The starting design is a 112-residue nanobody (VHH), and its modelled position on the target is too uncertain to say which residues touch. The target is an anaerobic benzoate catabolism transcriptional regulator from Eubacteriales, or possibly one domain of it. Every structure and outcome here is a computational prediction, and none comes from an assay.

Target sequence: MNEIIKTVGERLKHCRMRKGLSQEQLAEKCGLHPTYIGQVERGEKNATIESIWKIANALELPLEVLFEKLVEYYSEEENLSAQAYNILDTLSKDDQRLMLTILNCIVKFRNK

Starting design: EVQLVESGGGLVQAGGSLRLSCVASGITIGSHIMAWYRQPPGNERDWVATIRRGRTEYADSVKGRFTVSRDNAKNTLYLQMNSLEPEDTATYYCWDWSNNIWGQGTLVTVSS

A model of the two together, with the target as the first chain:
């Protein structure tokens, strides 16, 4: 039921531990109560987006990293845009440009 | 079924080396953020190392002695442990940040 909440909490806890911070120290850095930090880390609280942003900033954690692969889509195989992104992300900038040029050419031919 | 299975633990003399493996099944760990933790007898789990793509980070206590790596073809995470000390005695766990999954651990005992 709250797998996303537990996963976010565990990720935040990991980053806090990696930085060597106590829950109280993190709470001070982000202007939240230490009890709230503990609740979030244990998955006991459905934190607001603002609270998550404050905690992530205090940990110097980019939000895109925090939420990486967080949502389990039942149709990830059917999400062709995400698949295309993942393929391109493995390539150099020059190869990405080449792939986009090829793709645009294919689209233009299809429209003829 | 999604699993992480650690192996390679055992008894080793101080100054020795071990290589731990964490084989993933039911998921592909490719570019996932992966970490090694350890739990010394009677203590809480401590962070050891993290790998994200090609970037690695290590706890100060193991820096220069331990190396985390992965083999995507074998869907396996590794921890090479060199210059082992009795203080490295612990149960070692791998953790998949992306899926919030822990292995069951492998025991490493370093004798003096």
């Amino acid at each position: 039921m709250n797998e996303i909440i537990k996963t976010v909490g565990e990720r935040l806890k990991h980053c806090r531990m990696r930085k060597g911070l106590s829950q109280e120290q993190l709470a001070e850095k982000c202007g939240l109560h230490p009890t709230y930090i503990g609740q979030v880390e244990r998955g006991e609280k459905n934190a607001t987006i603002e609270s998550i942003w404050k905690i992530a900033n205090a940990l110097e954690l980019p939000l895109e990293v925090l939420f990486e692969k967080l949502v389990e889509y039942y149709s990830e195989e059917e999400n062709l845009s995400a698949q295309a992104y993942n393929i391109l992300d493995t390539l150099s900038k020059d190869d990405q440009r080449l792939m986009l040029t090829i793709l645009n050419c294919i689209v233009k031919f299809r429209n003829k | 079924e999604v699993q992480l299975v650690e192996s390679g633990g055992g008894l080793v003399q101080a100054g020795g080396s071990l290589r731990l493996s964490c084989v993933a099944s039911g998921i592909t760990i490719g570019s996932h953020i992966m970490a090694w933790y350890r739990q010394p007898p009677g203590n809480e789990r401590d962070w050891v190392a993290t790998i994200r793509r090609g970037r690695t980070e290590y706890a100060d206590s193991v820096k220069g002695r331990f190396t985390v790596s992965r083999d995507n073809a074998k869907n396996t995470l590794y921890l090479q442990m060199n210059s082992l000390e009795p203080e490295d005695t612990a149960t070692y766990y791998c953790w998949d940040w992306s899926n919030n999954i822990w292995g069951q651990g492998t025991l490493v005992t370093v004798s003096s």

Residues are numbered sequentially along each chain, without an antibody numbering scheme. Each variant is built from the working design, the best one so far, and compared with it.

## N100M

The predicted outcome of N100M for engagement of the target is a loss. The change replaces a small polar amide in the binder's CDR3 loop with a longer, hydrophobic side chain. Neither version settles into a reliable pose, so no contact can explain the result. Asn100 stays.

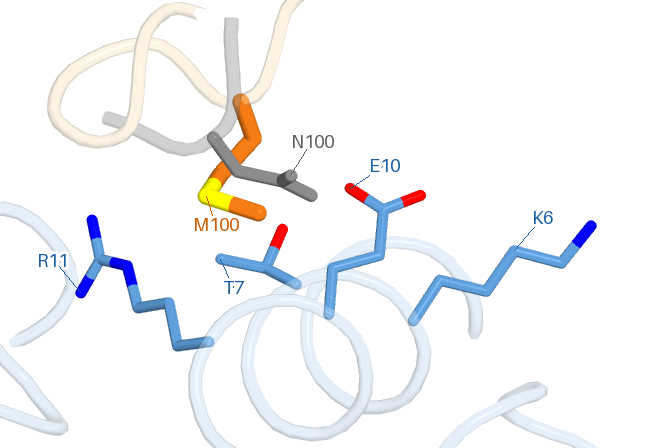
N100M beside target Lys6, Thr7, Glu10 and Arg11, with the old side chain in gray, the new one in orange and target residues in blue. Dashes in these pictures mark polar contacts in a single prediction; the text goes by what most predictions agree on, which may be fewer bonds.

## W95H

Where W95H is made, the binder's predicted affinity slips. Histidine gives this CDR3 position a smaller, more polar ring with less surface to bury. That could matter, but with the binder's placement still uncertain it is only a guess. The working design keeps Trp95.

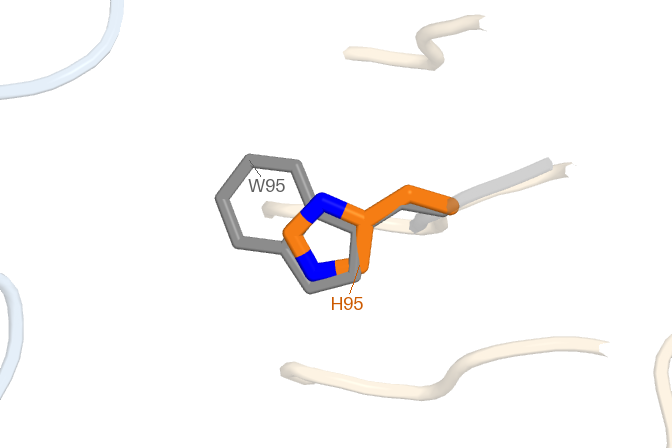
W95H, with the old binder laid onto the new pose and no target residue close enough to draw.

## W97E

Following W97E, the modelled complex shows impaired binding. A large aromatic side chain in CDR3 gives way to a negatively charged one, which is costly to bury without a partner. There is again no dependable pose to check that idea against, and Trp97 stays.

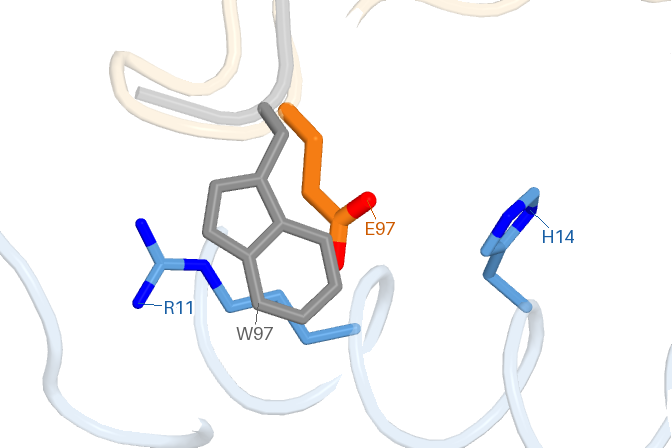
W97E near target Arg11 and His14, with the old binder laid onto the new pose.

## S31G + N100E

Variant S31G + N100E is predicted to lower affinity. It removes a hydroxyl-bearing side chain from CDR1 and adds a negative charge to CDR3. The pose remains unresolved, and the two effects cannot be separated. Neither change is kept.

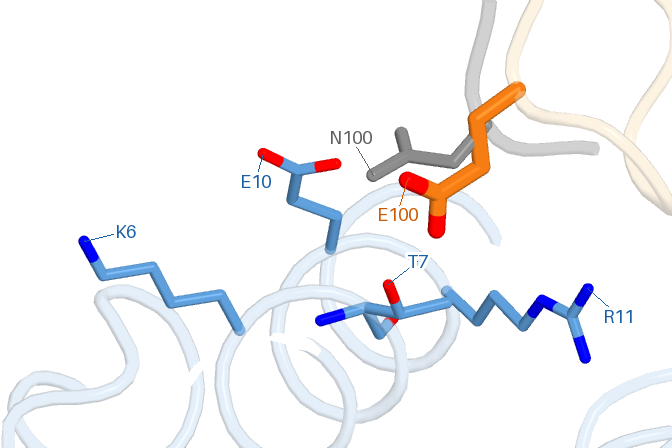
N100E beside target Lys6, Thr7, Glu10 and Arg11.

## E57L + N100G

The E57L + N100G pair compromises computed affinity for the target. Leucine replaces an acid in CDR2, while glycine allows the CDR3 backbone more freedom. With no trustworthy contacts, the cause is unclear, and both are dropped. Methionine, glutamate and glycine at binder position 100 have now all appeared in losing variants, though only methionine was tested alone.

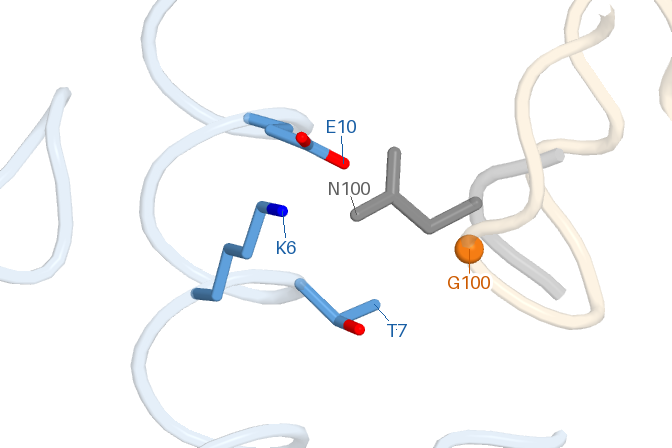
N100G beside target Lys6, Thr7 and Glu10.

## E57R + S98T

For E57R + S98T, the predicted outcome is a loss of engagement. The first change reverses a charge in CDR2, and the second adds a methyl group in CDR3. The binder still has no well-defined placement, and either change could be responsible. The starting sequence remains the working design.

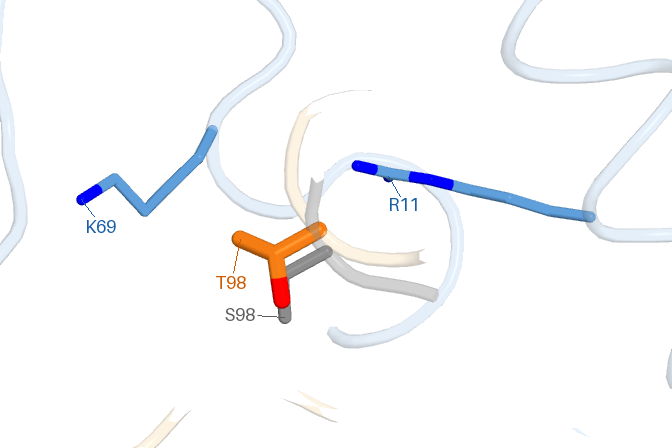
S98T beside target Arg11 and Lys69.

## S98N

With S98N, predicted affinity is roughly preserved. This variant does take up a definite pose, in which the binder's Asn98 makes a backbone hydrogen bond to target Arg11 and rests against target Lys69. A backbone bond needs no particular side chain, so it says little in favor of asparagine itself. With no clear gain, Ser98 stays.

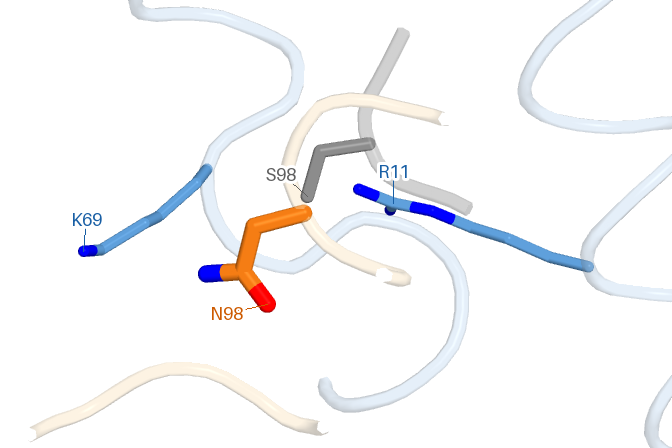
S98N beside target Arg11 and Lys69.

## N99K

Following N99K, the complex shows improved binding in the model. Where the starting design had no reliable pose, the new CDR3 lysine forms a salt bridge with target Glu72. Its long, positively charged side chain suits an acidic partner, and the pairing may help settle the loop on the target. This variant becomes the working design.

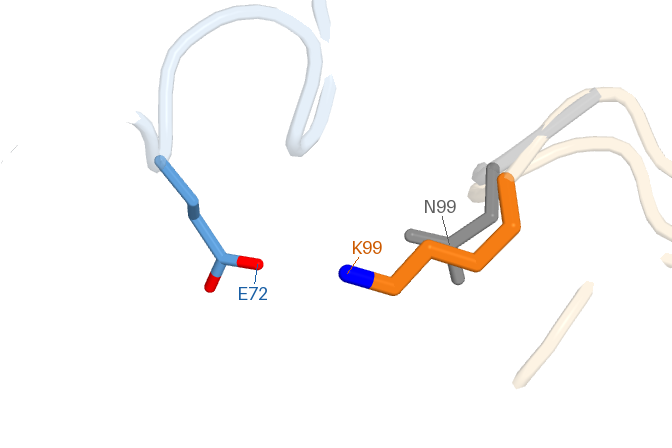
N99K with target Glu72.

## I33L + T50E

Variant I33L + T50E is predicted to enhance affinity. In the binder's CDR2, Thr50 lay against target His14 and hydrogen-bonded to it. Glu50 retains a hydrogen bond to His14 and also reaches target Arg18, pressing against it and forming a salt bridge. In CDR1, Ile33 only grazed target Val65, and Leu33 makes similarly light contact with His14.

Elsewhere, the binder's Arg53 loses its salt bridge to target Glu68. Pairing an acid with Arg18 is an appealing explanation for the net gain, but this variant cannot divide the credit. Both changes are carried forward.

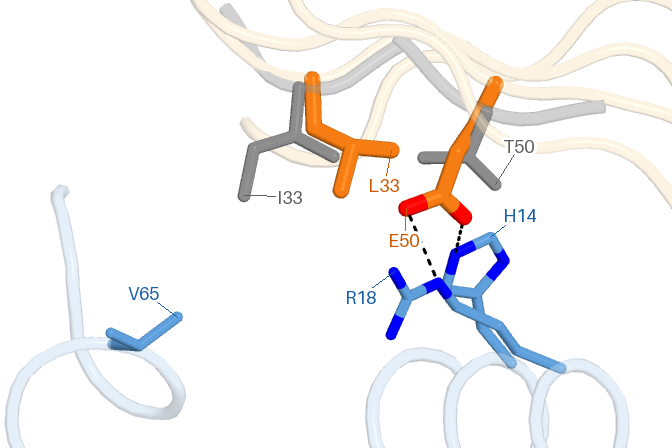
T50E and I33L with target His14, Arg18 and Val65.

## H32S

The H32S change boosts predicted affinity for the target. Neither histidine nor serine at this CDR1 position holds a steady contact with the target, so the contacts do not explain the gain. A smaller side chain might let the loop sit more comfortably. Ser32 joins the working design.

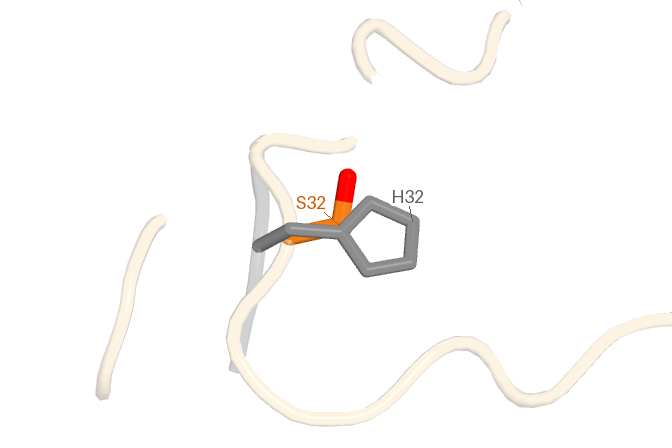
H32S, with the old binder laid onto the new pose and no target residue within drawing range.

## R53G + S98T

The modelled outcome of R53G + S98T is better engagement of the target. The binder's Arg53 no longer has a stable partner, and glycine gains none. In CDR3, Thr98 keeps the backbone hydrogen bond that Ser98 made to target Arg11, and it adds packing against target Lys69, plausibly through its extra methyl group.

S98T also appeared in a losing variant, alongside E57R and on an earlier sequence, so its value may depend on context. The gain here belongs to the pair, and both changes are kept.

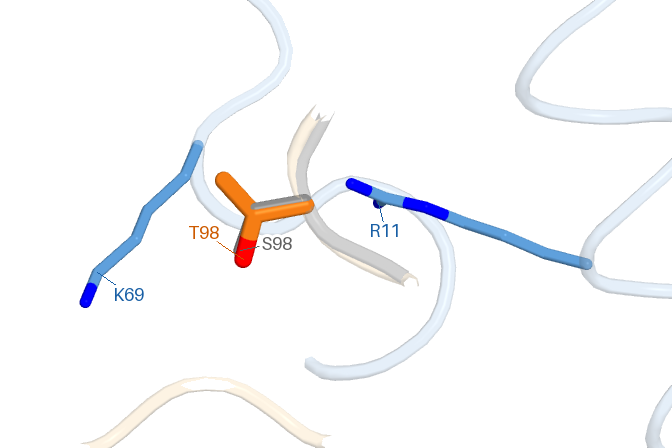
S98T with target Arg11 and Lys69.

## S31Y + T98S

Where S31Y + T98S is made, computed affinity falls. The binder's Ser31 only brushed target Lys69, whereas the much larger Tyr31 lies against target Thr90. Returning to Ser98 preserves the backbone bond to Arg11 but gives up the packing against Lys69. That fits a useful role for threonine, although the tyrosine could also be at fault. The working design is unchanged.

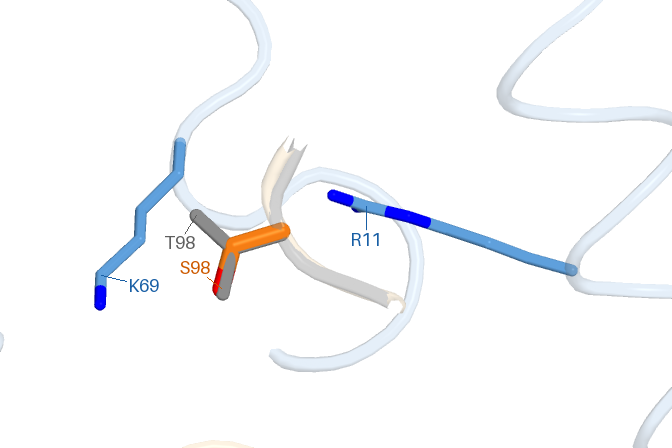
T98S near target Arg11 and Lys69, with the old binder laid onto the new pose.

## T28D

Following T28D, predicted binding is essentially unchanged. This CDR1 position has no lasting contact with the target as either threonine or aspartate, so the added negative charge appears to have nothing to pair with. Thr28 stays.

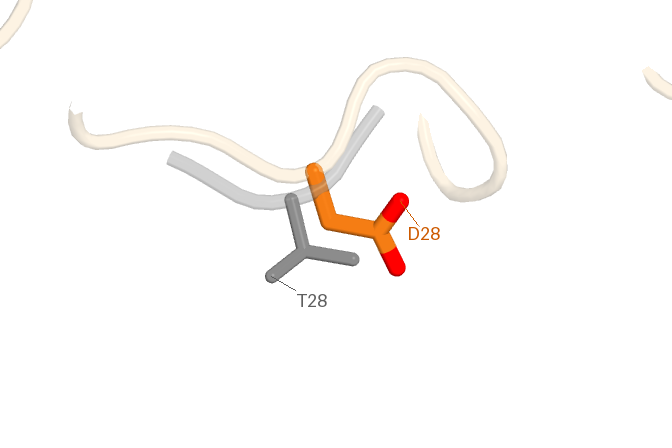
T28D, with no target residue near enough to be drawn.

## T98K + K99Y

Variant T98K + K99Y comes out as affinity-lowering in the prediction. The binder's Lys98 still lies against target Lys69, but it brings two positive charges close together, and the backbone bond to Arg11 is gone. Next door, Lys99 had by now only a light contact with target Glu72, and Tyr99 holds none. Repulsion and lost contacts could both contribute. Neither change is kept.

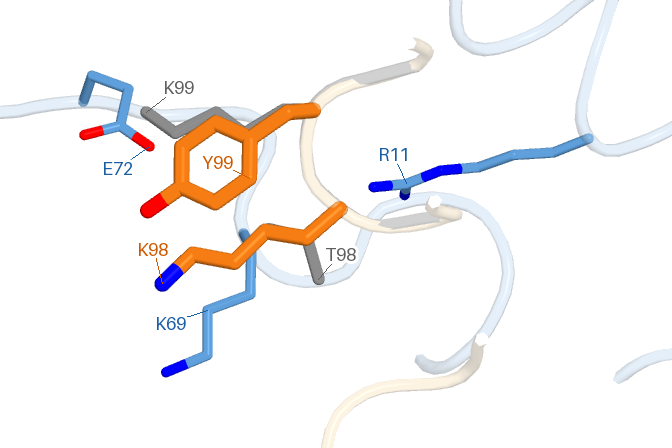
T98K and K99Y with target Arg11, Lys69 and Glu72.

## L33I

The L33I reversion compromises predicted affinity. Both isomers only skim target His14, but with isoleucine the binder's Trp97 loses its hydrogen bond to target Glu68. The cost therefore seems indirect: branching closer to the backbone may alter how CDR1 supports CDR3. This single change shows that leucine is favored in the current design, and Leu33 stays.

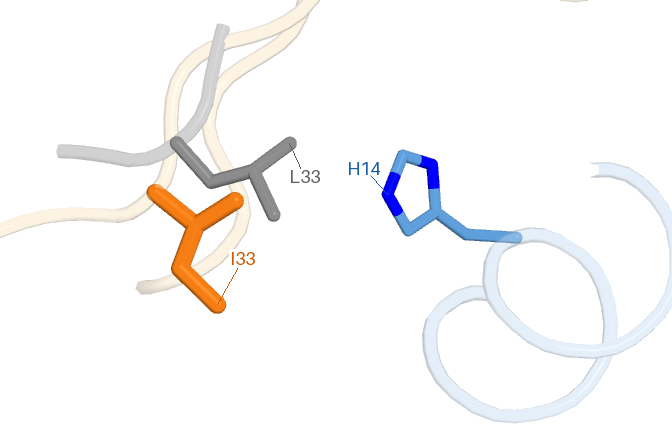
L33I beside target His14.

## I29F + R52E

For I29F + R52E, the predicted outcome is improved engagement. Binder position 29, in CDR1, has no steady target contact before or after. In CDR2, Arg52 formed a salt bridge with target Glu68, while Glu52 has no regular partner. The contacts do not account for the gain, though they suggest that this salt bridge is dispensable. Both changes are kept.

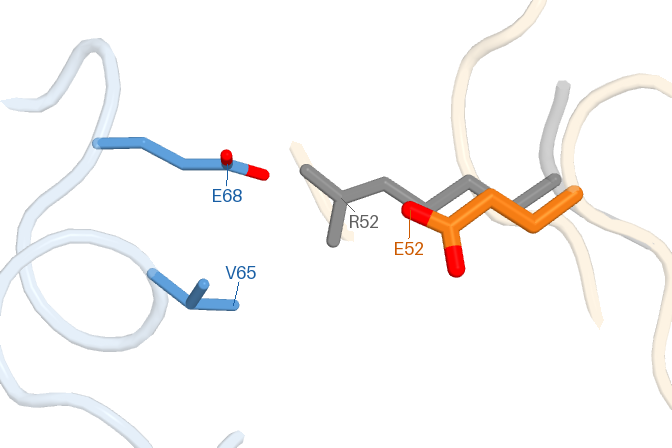
R52E with target Val65 and Glu68.

## What this target wants

The last variant is the best overall, with far better predicted binding than the start and a confidently modelled interface. It carries I29F, H32S, I33L, T50E, R52E, R53G, S98T and N99K.

Final design: EVQLVESGGGLVQAGGSLRLSCVASGITFGSSLMAWYRQPPGNERDWVAEIEGGRTEYADSVKGRFTVSRDNAKNTLYLQMNSLEPEDTATYYCWDWTKNIWGQGTLVTVSS

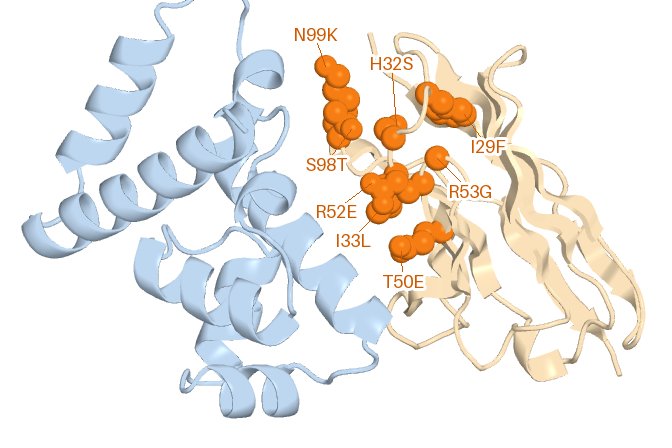
The whole final complex, with the target in pale blue, the binder in pale orange and side chains that differ from the start as orange spheres.

The predictions favor aromatic side chains along the target helix running from Thr7 to Arg18. The binder's Trp95 lies against Glu10, Arg11 and His14. Its Trp97 covers Arg11, His14, Cys15 and Val65, with a backbone hydrogen bond to Arg11 and a hydrogen bond to Glu68. The nanobody framework helps too: Tyr37 hydrogen-bonds to His14 and contacts Met17, Trp47 meets Arg18, and Trp102 meets Glu10.

Around these rings, the models favor glutamate at binder position 50 to pair with target His14 and Arg18, and a compact, neutral threonine at 98 beside Arg11 and Lys69. Asn100 fits against target Thr7 and Glu10. Leucine at 33, serine at 32 and lysine at 99 each earn support from a single-change comparison, despite having little direct contact in the later models.

The predictions argue against trading Trp95 or Trp97 for the smaller, more polar residues tried, replacing Asn100 with methionine, or restoring Ile33. They also suggest keeping positive charge away from target Lys69, though that evidence comes from a paired change. One similar pairing remains, with the binder's Arg55 close to target Arg18, and whether relieving it would help is untested.